# Shaping a minibinder for an Okeania nuclease-domain protein

The target is a Phage-Barnase-EndoU-ColicinE5/D-RelE like nuclease 3 domain-containing protein from an unclassified Okeania, possibly just one domain of it. The site spans helices, strands and loops, mixing hydrophobic and charged side chains.

Target sequence: MLNTFLDFFLGNNPNLVVNAKAVHRGRSLKEELLNLLPTQKQIQEEATFDEVIKWFPEHSDHPDIDKGVVFRKPDSQGEVIIQVFLDKSDRVVRDAHGQVLGRKFVVKKIDDELLETFDNNNVIIVE

Starting 67-residue minibinder: NAAMFSAFYLLLLRAARRIERAGLGSEREIRELEEIIELARKHGYDVDYEIDPAARKVRVSMRRRPQ

Backbone model:
């Protein structure tokens, strides 16, 4: 497993977090983002844990980023996945043009690892 | 930032568990772990891993490189 060395220099011990309080706030934010983020045109067959989580470091190029958030919502063709960054005030991070730094796409299903990460919740917080 | 560290931590943990499930000599799963490690190194982290056959474990260590 990861050793205590990860905490040595920074005091960080990252957790796979599914937070009941965040679920409540995330539901309201999710509804707002459904209107603000364009849906990617292509419906994907599957969302995998690696594909979803890798998106964060690959797009984490903004000084205000504090945490990443993944939402899932049922859709007639599967599930809508929404990924955004939040700042320290839990506001959505936007680029210099005012566009939300995030993505929204439809998948037919979620792989077992990602489903396990969601557990009984519709929100994953990466902090 | 903390979100980047946490994302890499999650990716590395899952990759290590995949090697343990597939077998400690699994070339494919080890290659996947090494790809995630390289991505983390590109983002300023020092990452090492060790396969311990006696314990049947894959151990990963990660720390932010000094600034």
């Amino acid at each position: 497993m990861l050793n205590t060395f990860l905490d040595f220099f920074l005091g960080n011990n990252p957790n796979l977090v599914v937070n009941a309080k965040a679920v409540h706030r995330g539901r309201s934010l999710k509804e707002e983002l459904l209107n603000l983020l364009p849906t990617q045109k292509q419906i994907q067959e599957e969302a995998t844990f690696d594909e979803v989580i890798k998106w964060f470091p690959e797009h984490s190029d903004h000084p205000d980023i504090d945490k990443g958030v993944v939402f899932r919502k049922p859709d007639s063709q599967g599930e809508v996945i929404i990924q955004v960054f939040l700042d320290k005030s839990d506001r959505v991070v936007r680029d210099a043009h005012g566009q939300v730094l995030g993505r929204k796409f439809v998948v037919k299903k979620i792989d077992d690892e990602l489903l396990e990460t969601f557990d009984n919740n519709n929100v994953i917080i990466v902090e | 930032n903390a979100a980047m560290f946490s994302a890499f931590y999650l990716l590395l943990l899952r990759a290590a568990r995949r090697i343990e499930r597939a077998g400690l000599g699994s070339e494919r799963e080890i290659r996947e772990l090494e790809e995630i490690i390289e991505l983390a190194r590109k983002h300023g982290y020092d990452v090492d891993y060790e396969i311990d056959p006696a314990a049947r474990k894959v151990r990963v260590s990660m720390r932010r490189r000094p600034q």

All structures and changes in binding here come from computation, not measurement. Each round makes replacements in the running best, initially the starting binder, and is judged against it.

## Round 1: L11→Q and R14→M

On the binder's first helix, L11 rests against target D50, I53 and K54, while R14 meets target F49, hydrogen-bonds to E113 and T117, and salt-bridges E116. What do glutamine and methionine change?

Predicted binding stays about level, so neither is kept. Q11 retains target I53 and K54, and M14 retains F49 and E113. The binder shifts, and its R17 and R21 pair with target E116, perhaps compensating for the lost bonds.

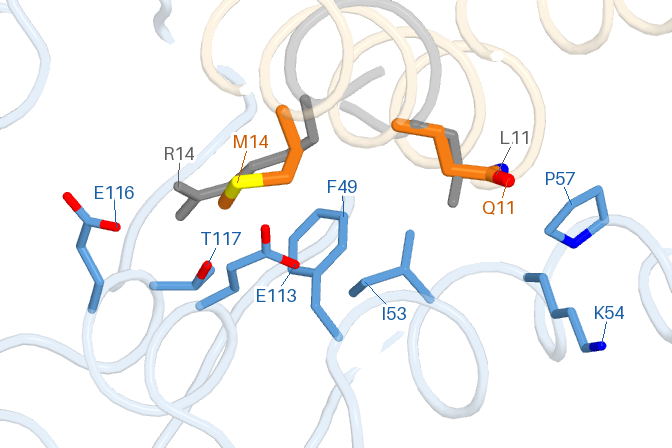
L11→Q and R14→M, with old side chains gray, new ones orange, and target residues including F49, I53 and E113 blue. Throughout, dashed lines are the polar contacts of just the one model drawn; the text follows the consensus of the predictions, so the two can differ.

## Round 2: S6→L

Binder S6, on the first helix, lies against target V126 and E127, hydrogen-bonding to the latter's backbone. How does leucine fare?

This variant is expected to be a much weaker binder. It has no reliable placement, possibly because leucine needs too much room.

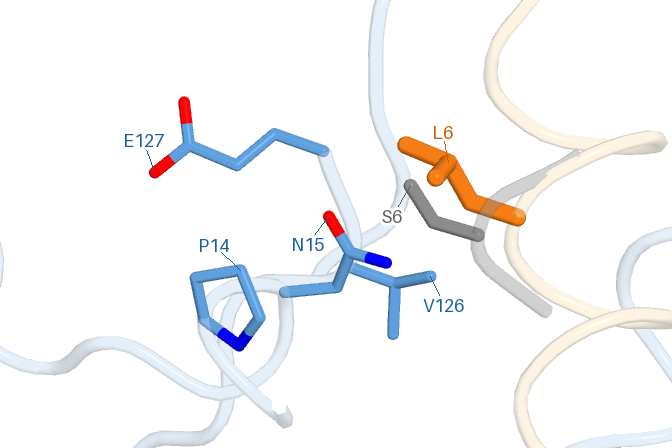
S6→L near target V126 and E127.

## Round 3: I36→L

In the binder's second helix, I36 only grazes target K54. What follows from swapping it for its isomer?

Much weaker binding is predicted, with no dependable bound arrangement. The faint original contact does not explain this.

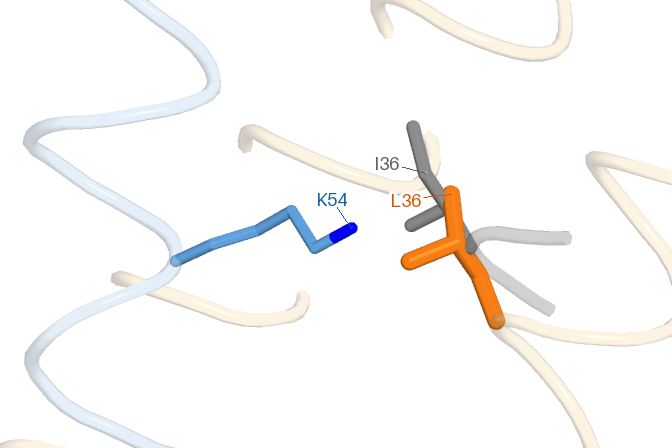
I36→L near target K54.

## Round 4: L10→I and R14→Y

The binder's first-helix L10 contacts target L16, F49 and V126, and R14 bonds to target E113, E116 and T117. What happens with isoleucine and tyrosine?

The pair is expected to give a weaker binder. In a shifted pose, I10 keeps only target F49, and Y14 keeps F49 and T117. Thinner contact at either position could be responsible.

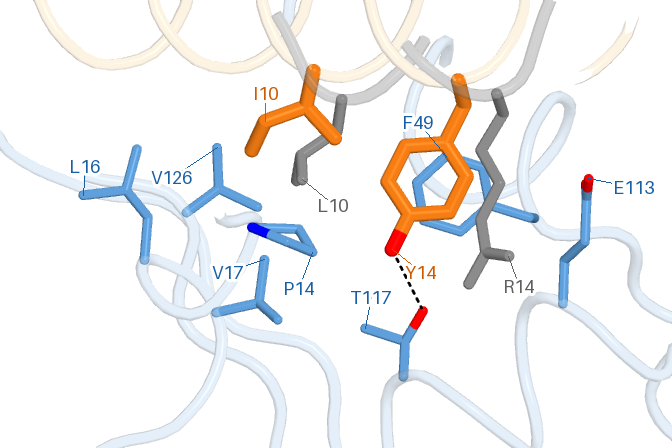
L10→I and R14→Y with target L16, F49, T117 and V126.

## Round 5: R17→I and R18→E

Along the first helix, binder R17 has no lasting partner, whereas R18 salt-bridges target D50 and E113. What comes of changing both charges?

A much weaker binder is expected, and its position is uncertain. Glutamate may repel the acidic target residues, though neither replacement is tested alone.

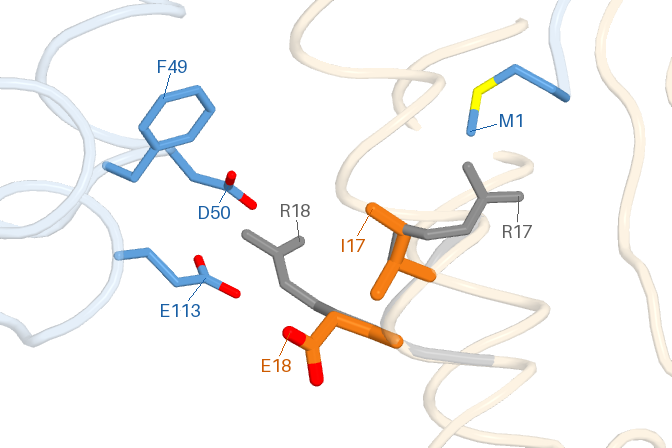
R17→I and R18→E overlaid on the earlier design's pose, near target D50 and E113.

## Round 6: R14→D

Binder R14 lies against target F49 and E113 and pairs with E116. How does aspartate compare?

Binding is predicted to be much weaker, and no trustworthy pose emerges. A negative charge probably sits poorly beside these glutamates.

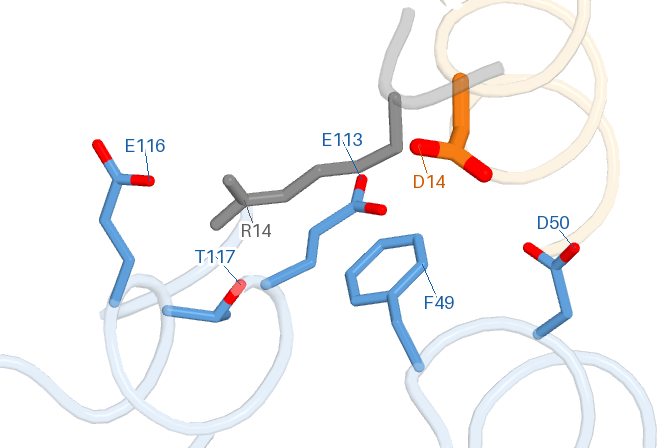
R14→D with target F49, E113 and E116.

## Round 7: M4→E and S6→G

Early in the binder's first helix, M4 touches target P57, and S6 meets target V126 and E127. What do glutamate and glycine bring?

The result is expected to be a much stronger binder and becomes the running best. E4 still touches target P57, while G6 only skims V126 and E127. The binder shifts: its N1 reaches target I65, and its A2 meets target E127 and forms a backbone hydrogen bond with D66. Glycine may make room for this seating, although the replacements' contributions are not separated.

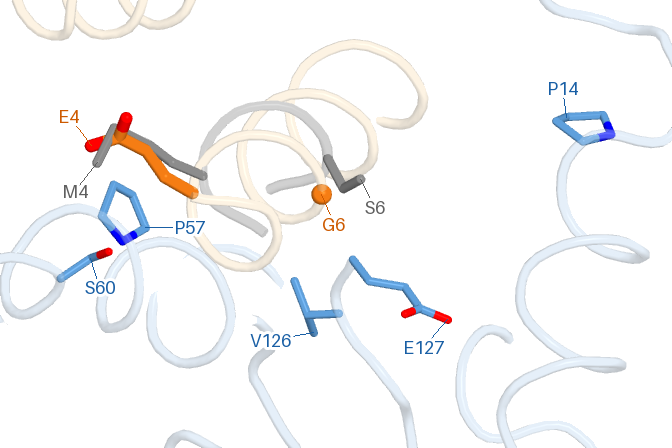
M4→E and S6→G near target P57, V126 and E127.

## Round 8: G6→M and R14→I

Binder G6 brushes target V126 and E127, while R14 bonds to target E113, E116 and T117. What if both become hydrophobic?

The prediction is a much weaker binder without a credible pose. Crowding at position 6, lost arginine bonds, or both could account for it.

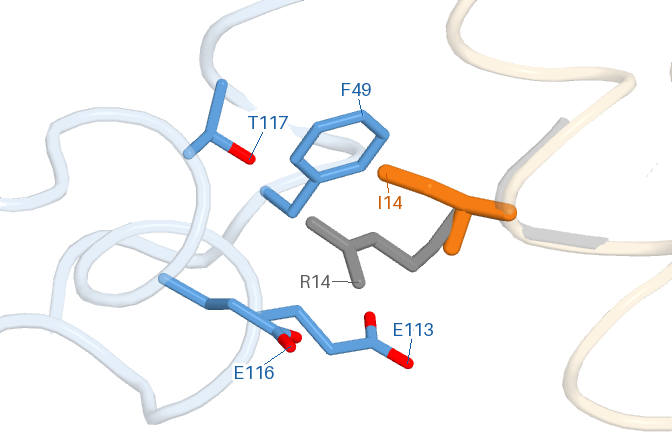
R14→I overlaid on the earlier design's pose, near target F49, E113 and E116.

## Round 9: A3→Y and S61→W

The binder's first-helix A3 contacts target K67 and F85 and shares a backbone hydrogen bond with D66. Its second-strand S61 grazes target F5, L6 and D7. How do aromatic rings fare?

They are expected to make a much weaker binder, with no clear placement. Either ring might be too bulky.

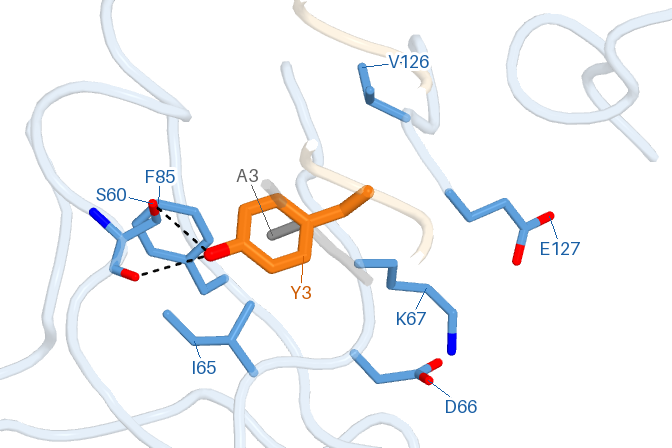
A3→Y with target D66, K67 and F85.

## Round 10: F8→A and R63→Q

Binder F8, in the first helix, leans on target P57, and binder R63, in the second strand, on target F5. What do shorter side chains do?

Predicted binding is much weaker. Neither new residue holds a steady contact, and as the pose moves, binder L11 loses target D50 and I53. Removing the ring from against the proline is a plausible but unisolated cause.

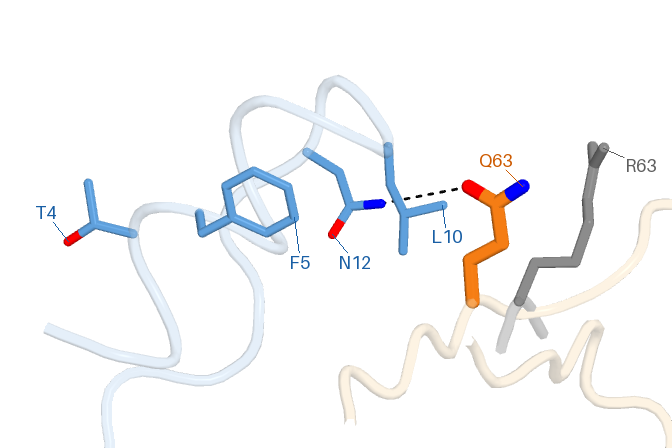
R63→Q near target T4 and F5.

## Round 11: A3→M

Binder A3 sits by target K67 and F85, backbone-bonded to D66. What is the effect of methionine?

This design is expected to be a much weaker binder. M3 reaches further, touching target F56, P57, S60, I65 and G68 too, but the binder shifts and its A2 loses the bond to target D66. The added bulk apparently disturbs the backbone pairing.

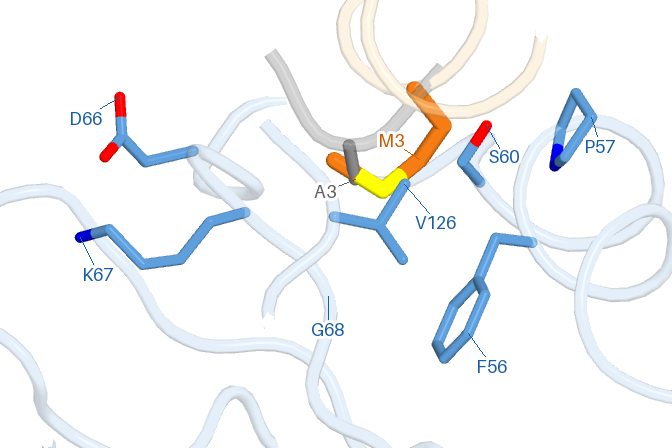
A3→M with target F56, P57, D66 and K67.

## Round 12: R63→I

Binder R63 rests on target F5. What happens with isoleucine?

Expected binding is essentially unchanged, and the running best stands. I63 has no persistent contact, suggesting that this interaction is dispensable and that F8→A mattered more in round 10.

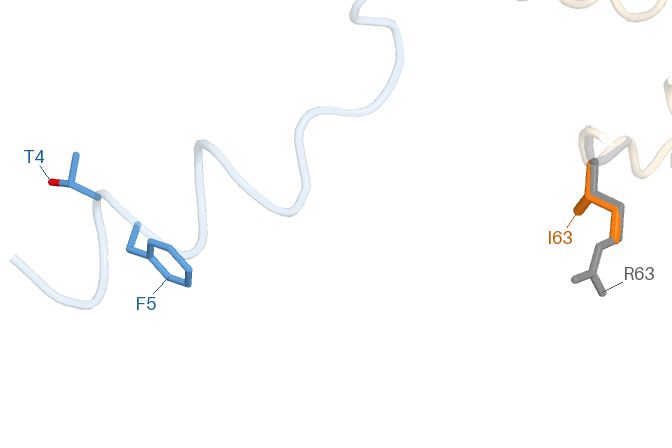
R63→I near target T4 and F5.

## Round 13: G6→A

Binder G6 makes only glancing contact with target V126 and E127. What does adding a methyl group do?

It is expected to yield a much weaker binder. A6 presses against both residues, the pose changes, and binder A2 loses target D66 and E127. Even a tiny side chain seems to prop the helix out of position.

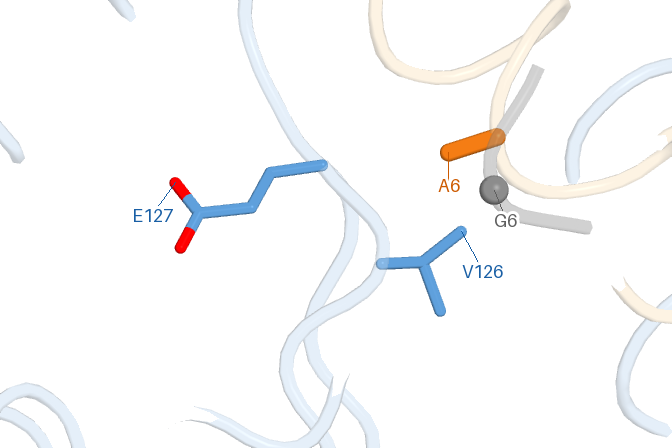
G6→A beside target V126 and E127.

## Round 14: R14→Y

Binder R14 engages target F49, E113, E116 and T117. How does tyrosine do alone?

The variant is predicted to bind about equally well, so arginine stays. Y14 lies against target F49 and E113 and hydrogen-bonds to T117, perhaps offsetting the lost salt bridge. This casts suspicion on L10→I in round 4, although that round used an earlier design.

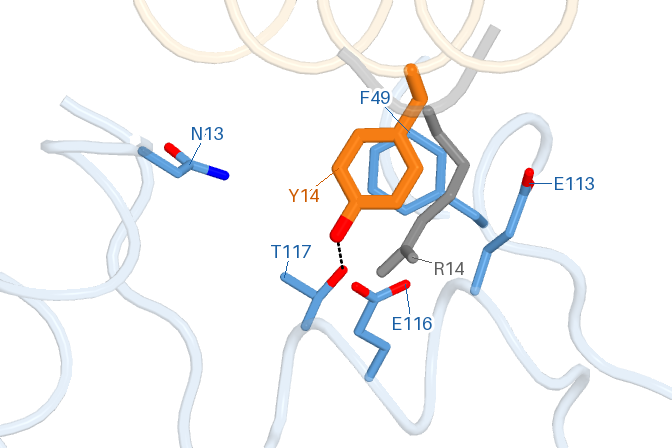
R14→Y with target F49, E113 and T117.

## Round 15: L11→R

Binder L11 now nestles among target F49, D50, I53 and K54. What does arginine do here?

A much weaker binder is the expected result. R11 keeps only target I53 and K54, probably sacrificing hydrophobic packing while bringing positive charge near a lysine.

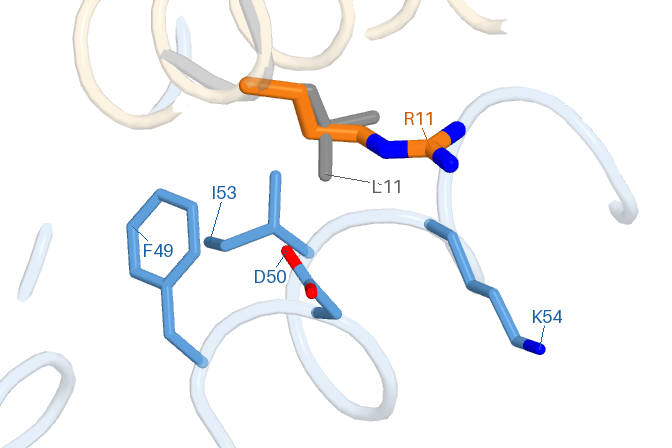
L11→R among target F49, D50, I53 and K54.

## Round 16: L13→Q

The binder's first-helix L13 touches the target's L10 and P14. How does glutamine compare?

This variant is expected to be a stronger binder and becomes the running best. The pose shifts and Q13 has no stable target partner, so the contacts leave the gain unexplained.

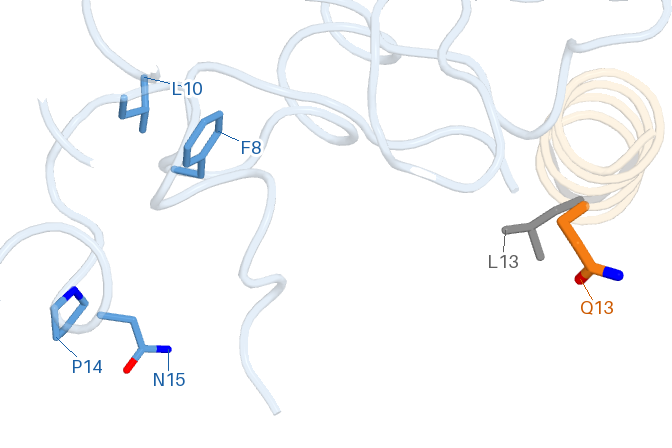
L13→Q near target L10 and P14.

## Round 17: R14→G

Binder R14 still spans target F49, E113, E116 and T117. What if its side chain is removed?

Weaker binding is predicted, so the replacement is dropped. G14 scarcely reaches target E113, and binder L11 loses target F49. In the altered pose, binder R21 pairs with target E116, perhaps cushioning the loss.

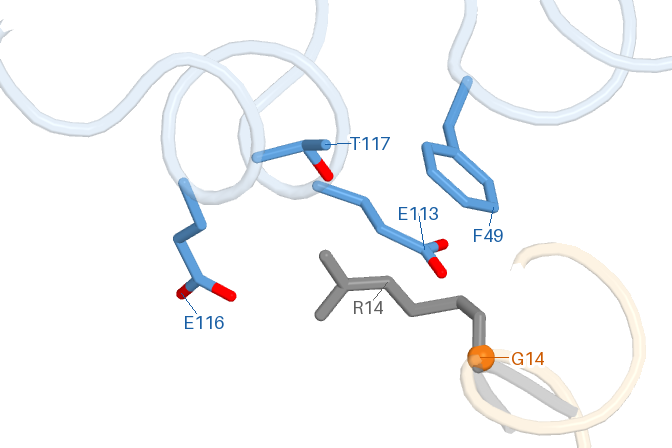
R14→G with target F49, E113, E116 and T117.

## The resulting design

The overall best carries M4→E, S6→G and L13→Q. It has a confidently modelled interface and is expected to be a much stronger binder than the start.

Final sequence: NAAEFGAFYLLLQRAARRIERAGLGSEREIRELEEIIELARKHGYDVDYEIDPAARKVRVSMRRRPQ

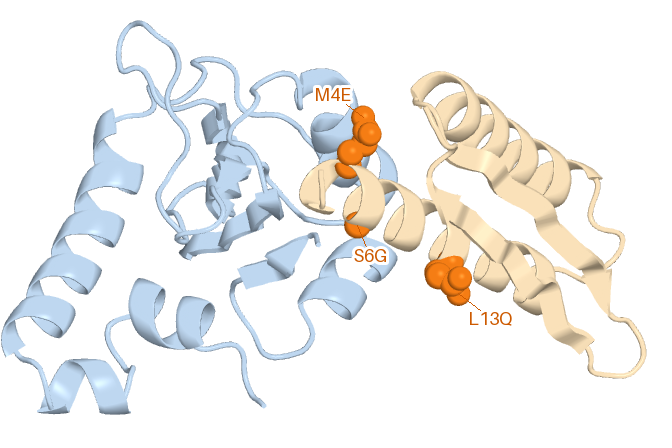
The whole final complex, with the target pale blue, the binder pale orange and side chains that differ from the start as orange spheres.

## What this target wants

The predictions favor an interface carried by the binder's first helix, with the backbones of A2 and A3 hydrogen-bonded to target D66. That seating appears to need alanine at position 3 and glycine at 6. Added bulk there is disfavored, even when it adds contacts.

Further along, the models favor hydrophobic side chains: binder F8 on target P57, binder L10 on target I53 and V126, and binder L11 by target F49 and I53. Binder position 13 does better with glutamine than leucine.

Facing the target's acidic D50, E113 and E116, the predictions favor binder R14 and R18, with tyrosine a comparable option at 14. They argue against placing negative charge beside that patch or stripping position 14 of its side chain.